Engineer: The target is a DUF3846 domain-containing protein from Microbacteriaceae: MANLRVHNDRLEVHLTPAEKSLALRGADVIVQRDDIRSAIITDDPWIWVRGIRRRGTEMPLVIAVGVWKTHSGSDFVLVKGKRQAVVLELSDGEFGRLVLSTSRAAELIDRLKVGGPSDDDAEADDAEPDADDFAQEETSGD

The starting minibinder is: PPADEKNFPAVIKELYRHYSPQELLYKFYYWFMRDNPGGSFDDFDAGLEKYIEDIFDEIARKLQ

Structure prediction before any mutation:
Amino acid sequence: MANLRVHNDRLEVHLTPAEKSLALRGADVIVQRDDIRSAIITDDPWIWVRGIRRRGTEMPLVIAVGVWKTHSGSDFVLVKGKRQAVVLELSDGEFGRLVLSTSRAAELIDRLKVGGPSDDDAEADDAEPDADDFAQEETSGD
Amino acid sequence: PPADEKNFPAVIKELYRHYSPQELLYKFYYWFMRDNPGGSFDDFDAGLEKYIEDIFDEIARKLQ
Repeated sequence: MANLRVHNDRLEVHLTPAEKSLALRGADVIVQRDDIRSAIITDDPWIWVRGIRRRGTEMPLVIAVGVWKTHSGSDFVLVKGKRQAVVLELSDGEFGRLVLSTSRAAELIDRLKVGGPSDDDAEADDAEPDADDFAQEETSGD
Repeated sequence: PPADEKNFPAVIKELYRHYSPQELLYKFYYWFMRDNPGGSFDDFDAGLEKYIEDIFDEIARKLQ
């Protein structure tokens, strides 16, 4: 599974030593949050493993990790089994797209929205996300 | 930071001079299925990580 950290300014994809080795890549993948143009969830990540494998390793329906070249740019792929994945389209940087198996796809999408919570902020405002938190503040009384 | 190939171990470069990542992945897959018929994908994934790391360590020792 991809280990994802959402910072205020960037998304960090941590690769294990085995993932780095199979991807033929010595570093984690870091993308700027400002470069992320869209983010979707797919339950069929294998339709997103496209183009020519320039670097990395693939056993179809089992694992794909590395860089695939398409007509529109380079995709970084980390797809494992039939697990749900997130697909990120990027406007700049090393890759034009990331395809990442993750158990946290919906949480990632939420954190990537404007004003979404980040790992830097530590607190998501998830307590009583009703339409009106005023009621609770008024009941506390000053 | 950007990708930095100097962090890529010389060990992995030596390994891949003789084998492909595809061959290692398929070799592990057959060994895993033999020893773990009905194993979960999570077990396969963790086992693959261990397998790759053990190969690195063995080649590093032989290159000493």

Analyst: Every structure here is modeled, and every effect on binding is predicted rather than measured.

Engineer: The first trial is E49Y, in helix 3 of the binder. E49 hydrogen-bonds to target T16, rests against T16 and A18, and sits near the like charge of target E19. Is the variant predicted to retain, exceed or fall short of the starting design's binding?

Analyst: It is predicted to fall far short. The variant has no reliable placement on the target, so its contacts can't be read. Losing the hydrogen bond or fitting in a bulky ring may cost more than removing the charge repulsion saves. E49 stays.

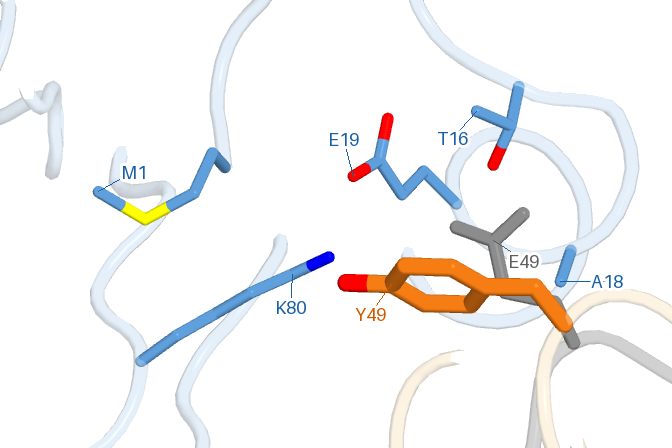
E49Y laid onto the starting design's pose, with the old side chain in gray, the new one in orange, and target T16, A18 and E19 among the residues in blue. Dashes in these pictures mark polar contacts in a single prediction; some don't hold up in repeat predictions, and the text doesn't count them.

Engineer: In helix 1, I12 lies against target S21. Does I12Q make this a better binder in the predictions?

Analyst: Yes, a far better one. The glutamine is modeled hydrogen-bonding to target S21 and the backbone of target R25, while binder F8 gains contact with target G26. This patch offers polar groups that an isoleucine side chain cannot pair with, which probably explains why an amide suits it. The I12Q variant becomes the parent sequence.

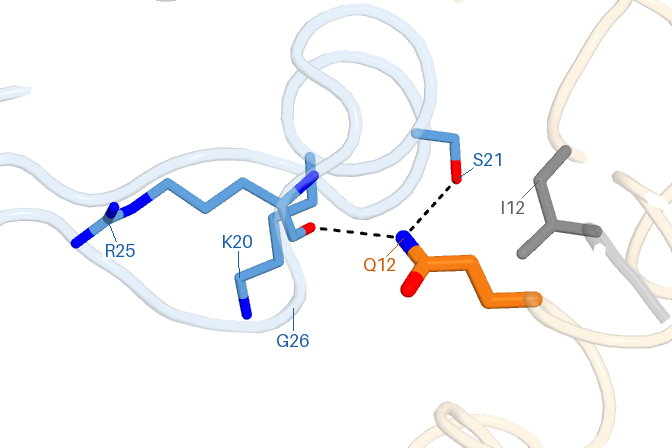
I12Q beside target K20, S21, R25 and G26.

Engineer: F41, in helix 3, nestles against target V62, K80, G81 and R83. Is F41Y expected to impair binding?

Analyst: No, predicted binding is left intact. Tyrosine keeps the packing on V62, K80 and G81 and adds hydrogen bonds to the backbones of V62 and G81. However, it no longer rests on R83, and binder D45 loses its salt bridge to that arginine. The gains and losses may cancel, and the parent sequence keeps F41.

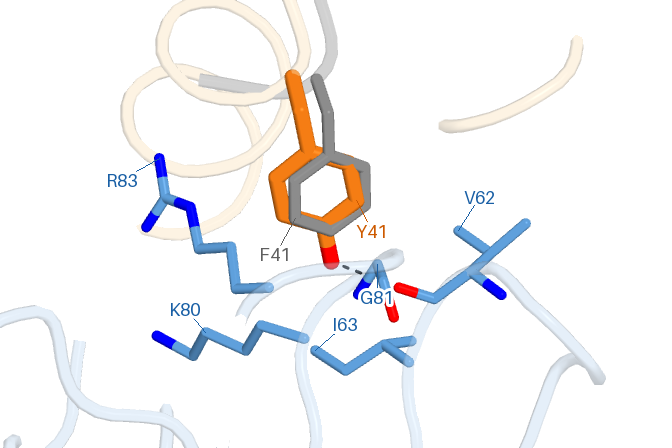
F41Y among target V62, K80, G81 and R83.

Engineer: In the parent sequence, Y16 of helix 1 touches target S21 and L24 and hydrogen-bonds to the S21 backbone. What does Y16V do to predicted affinity?

Analyst: It lowers it. Valine only grazes L24 and loses hold of S21. Elsewhere, binder Q12 gains a hydrogen bond to the backbone of target K20, and binder P21 meets target L24, but these don't compensate. The short, beta-branched valine probably lacks the reach to cover L24, and it is also less comfortable in a helix. Y16 stays.

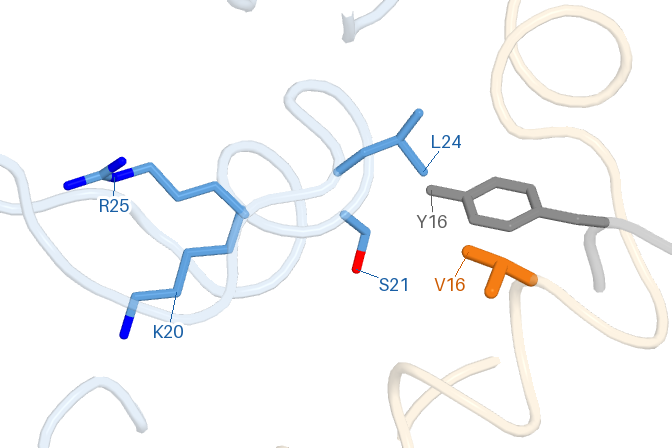
Y16V with target K20, S21, L24 and R25.

Engineer: Y26G removes a helix 2 side chain that leans on target M59. Does predicted binding match, exceed or fall short of the parent sequence's?

Analyst: It about matches it. Glycine hardly reaches M59, while binder Q22 gains a hydrogen bond to target R53 and binder D45 gains one to the backbone of target M1. Either the ring contributes little or those bonds offset its loss. The mutation isn't carried forward.

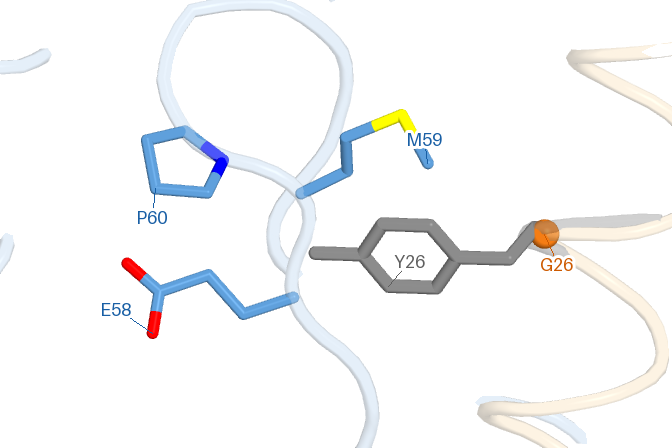
Y26G near target E58, M59 and P60.

Engineer: F41L puts leucine in place of the helix 3 ring that contacts target V62, K80, G81 and R83. Does that make a better binder?

Analyst: No, it is predicted to make a worse one. Leucine keeps only the G81 contact, and binder D45 loses its salt bridge to target K80, though binder L25 picks up target E58. Since tyrosine is tolerated here, the site seems to need a broad aromatic ring to span it. F41 stays.

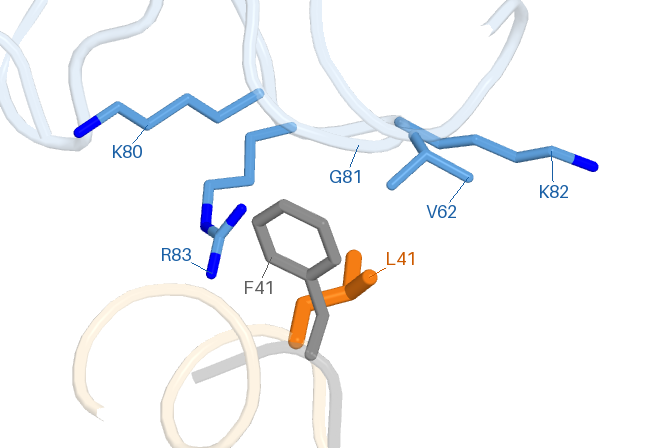
F41L with target V62, K80, G81 and R83.

Engineer: Binder P21, in helix 2, sits against target L22 in the parent sequence. Does P21W impair binding?

Analyst: Yes, predicted binding is severely impaired. Tryptophan settles on target S21 and hydrogen-bonds to its backbone, while binder Y16 loses its own bond there. Binder Q12 loses its bond to the target R25 backbone, and binder F8 shifts from target P17 to S21 and R25. The large indole appears to crowd the site and unsettle the contacts of helix 1. The parent sequence keeps proline.

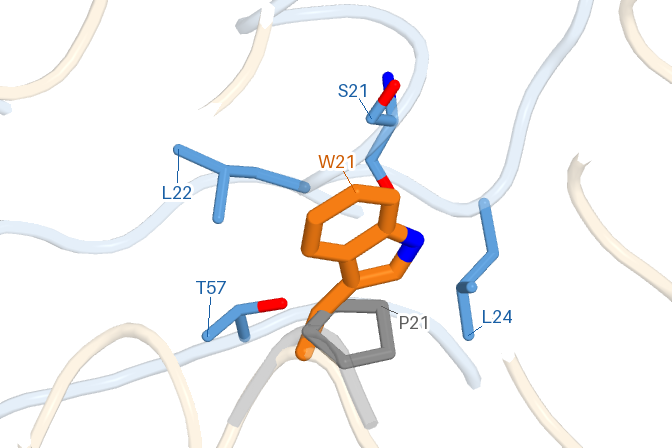
P21W beside target S21, L22, L24 and T57.

Engineer: A3 is in the binder's N-terminal loop and has no lasting contact with the target. What does A3P do to affinity?

Analyst: Nothing meaningful; computed affinity holds steady. Proline doesn't engage the target either. It restricts the backbone, but that seems to matter little at a position off the interface. A3 stays.

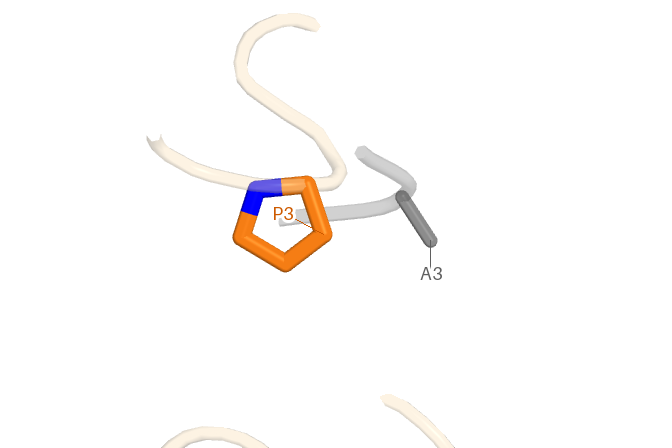
A3P, with no target residue near enough to be drawn.

Engineer: Its loop neighbor D4 also lacks a consistent target contact. Does the D4Y variant retain, exceed or fall short of the parent sequence's binding?

Analyst: It exceeds it in the predictions. Tyrosine lies against target P17. Binder F56 also gains contact with target P17 and A18, while binder F8 lets go of target G26. Aromatic rings pack well against proline rings, so covering P17 is a plausible source of the gain. D4Y joins I12Q in the parent sequence.

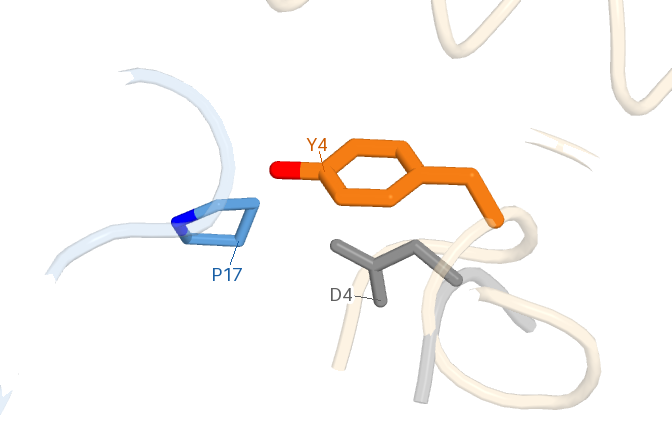
D4Y next to target P17.

Engineer: F44, in helix 3, presses on target V62. Does F44Y make this a better binder?

Analyst: No, a far worse one by prediction. Tyrosine still touches V62 and adds target I63, and binder P21 gains target T57, so the contacts don't explain the drop. One possibility is that the hydroxyl is buried in nonpolar surroundings without a partner, unlike the one at binder position 41, which finds target backbone. F44 stays.

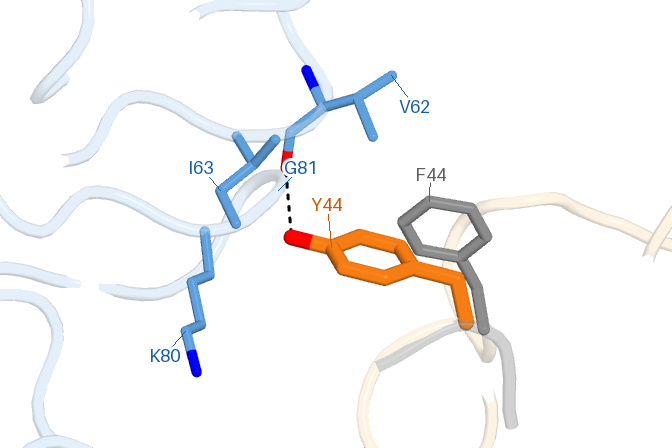
F44Y with target V62, I63, K80 and G81.

Engineer: L15, in helix 1, only brushes target S21. Does L15R impair binding?

Analyst: Yes, modeled binding suffers greatly. Arginine makes no stable target contact. Binder Y4 and F8 both lose target P17, and F8 also loses target K20, while binder E49 and E53 gain contacts around target P17 and A18. Leucine may help seat helix 1 within the binder, so that a charge here displaces the residues that do touch the target. L15 stays.

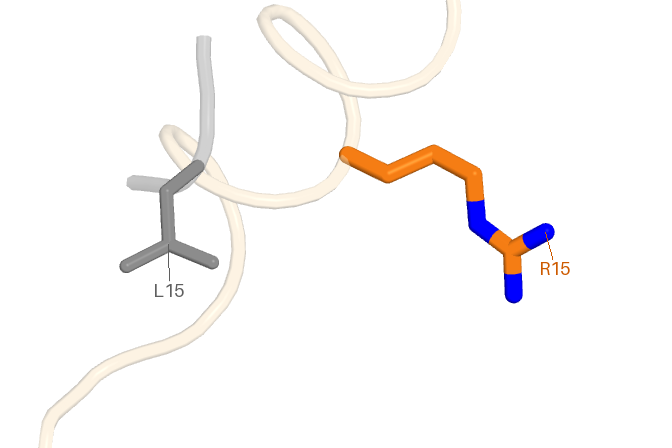
L15R with the earlier binder laid onto the new pose and no target residue close enough to show.

Engineer: F8, also in helix 1, now contacts target P17 and K20. What does F8Q do to affinity?

Analyst: It lowers predicted affinity. Glutamine keeps P17 but loses K20. Binder F56 also comes off target A18, though binder D45 gains packing against target R83. A flexible amide probably covers the proline ring and the lysine's carbon chain less well than a phenyl ring does. The parent sequence keeps F8.

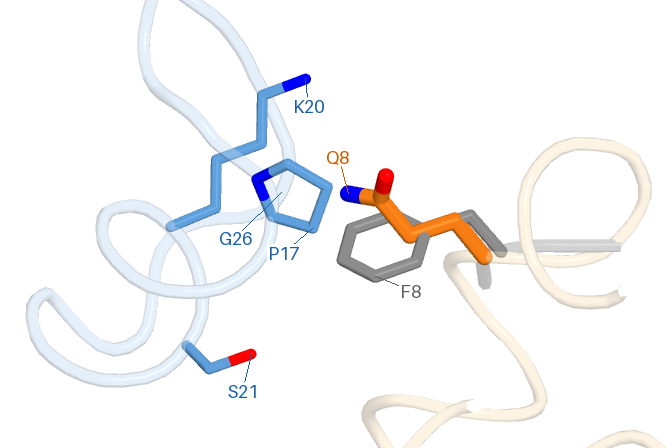
F8Q near target P17, K20, S21 and G26.

Engineer: L25, in helix 2, is tucked against target T57, M59 and I63. Does L25F match, exceed or fall short of the parent sequence's binding?

Analyst: It is expected to fall short. Phenylalanine touches the same residues, and binder L48 gains target L22, so the contacts alone give no reason. The larger, flatter ring may fit this spot less snugly than leucine. The mutation is dropped.

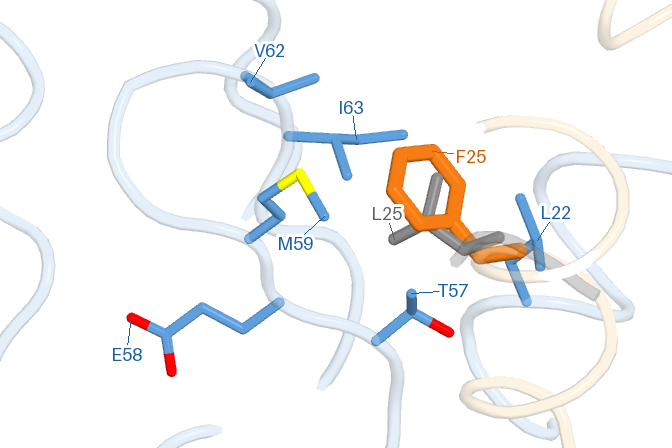
L25F among target L22, T57, M59 and I63.

Engineer: L25E replaces that same leucine, against target T57, M59 and I63, with glutamate. Does it make a better binder?

Analyst: No, it is predicted to be far worse, and there is no dependable bound arrangement from which to read contacts. A carboxylate on this largely nonpolar patch would have to shed water with little in return, which is the likely penalty. L25 stays.

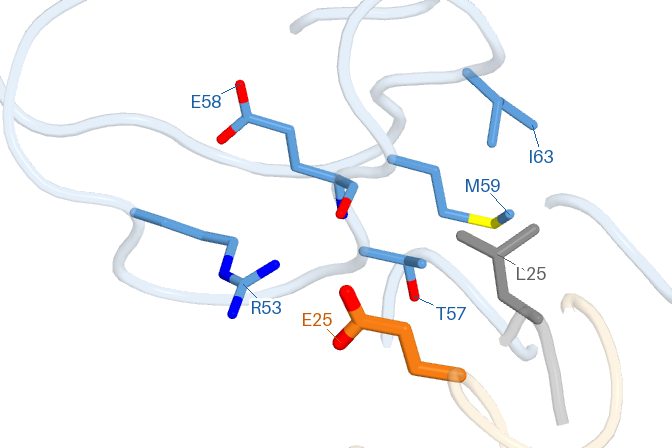
L25E with target R53, T57, E58, M59 and I63.

Engineer: E5, in the binder's N-terminal loop, makes only glancing contact with target P17. Does E5M impair binding?

Analyst: No, it improves predicted binding. Methionine settles against P17, with no other contact changes apparent. Its flexible, nonpolar side chain probably suits the proline ring better than a charged one, much as with D4Y. E5M is added to the parent sequence.

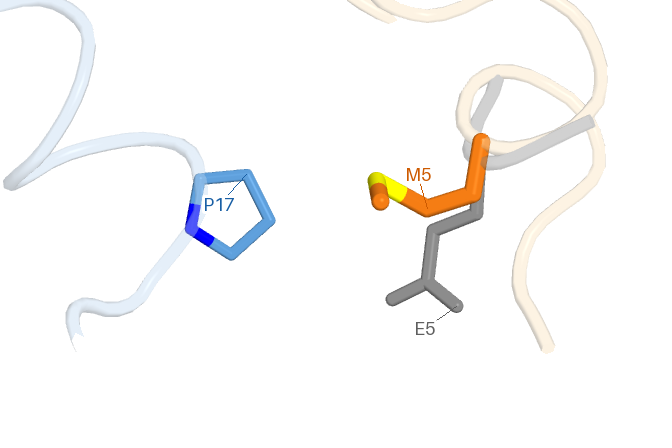
E5M next to target P17.

Engineer: Y16 of helix 1 still rests on target S21 and L24 and hydrogen-bonds to the S21 backbone. What does Y16L do to affinity?

Analyst: Nothing meaningful; predicted affinity holds steady. Leucine keeps the packing on L24 but gives up S21, which binder F56 also stops touching. Set beside valine, which scarcely reaches L24 in an earlier parent sequence, this suggests that covering L24 matters more than the hydrogen bond. Y16 stays.

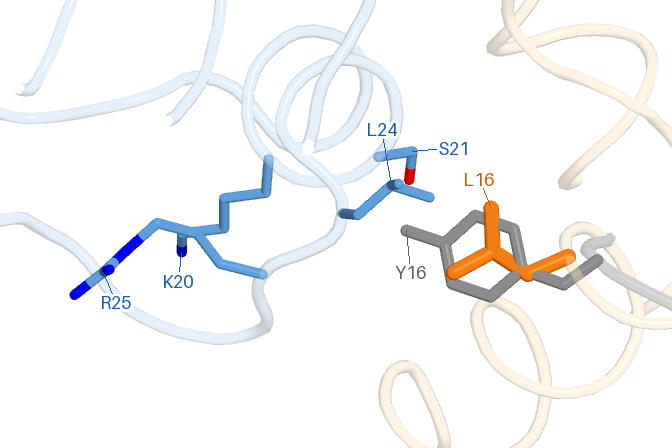
Y16L with target K20, S21, L24 and R25.

Engineer: Which design comes out best overall?

Analyst: The D4Y/E5M/I12Q variant. It is predicted to bind far better than the starting design, and its interface is modeled with confidence. Its sequence is: PPAYMKNFPAVQKELYRHYSPQELLYKFYYWFMRDNPGGSFDDFDAGLEKYIEDIFDEIARKLQ

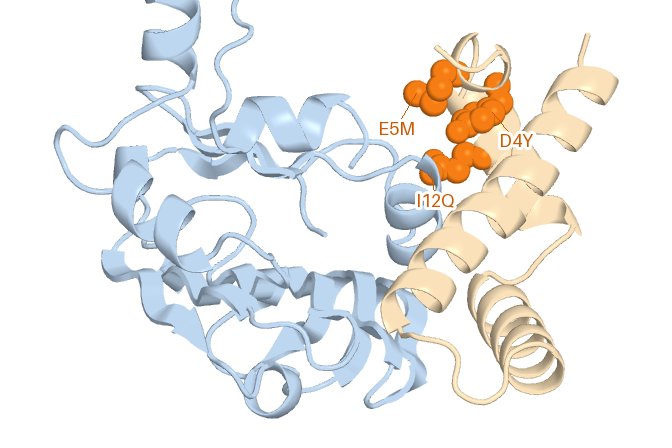
The whole final complex, with the target in pale blue, the binder in pale orange and the D4Y/E5M/I12Q side chains as orange spheres.

Engineer: So what does this target want from a binder?

Analyst: The predictions favor nonpolar cover for target P17, supplied by binder Y4, M5 and F8, with F56 alongside. At binder position 12 they favor glutamine, which can hydrogen-bond to target S21 and the R25 backbone. Binder position 16 seems to need enough reach to cover target L24, and either tyrosine or leucine serves.

In the binder's other helices, they favor leucine at 25 against target T57, M59 and I63, an aromatic ring at 41 across target V62, K80 and G81, and phenylalanine at 44 on target V62. Glutamate at 49, bonded to target T16, fares much better than tyrosine. Binder D42 forms a modeled salt bridge with target R83, and D45 with target K80 and R83, though no trial tests them directly. Binder positions 3 and 26 tolerate the mutations tried.

The predictions argue against extra bulk at binder positions 21 and 25, a charge in place of L15 or L25, a hydroxyl on F44, and trading the ring at 8 or 41 for a smaller side chain. Added contacts alone are a poor guide, and even a residue that hardly meets the target, such as L15, may hold the interface in place.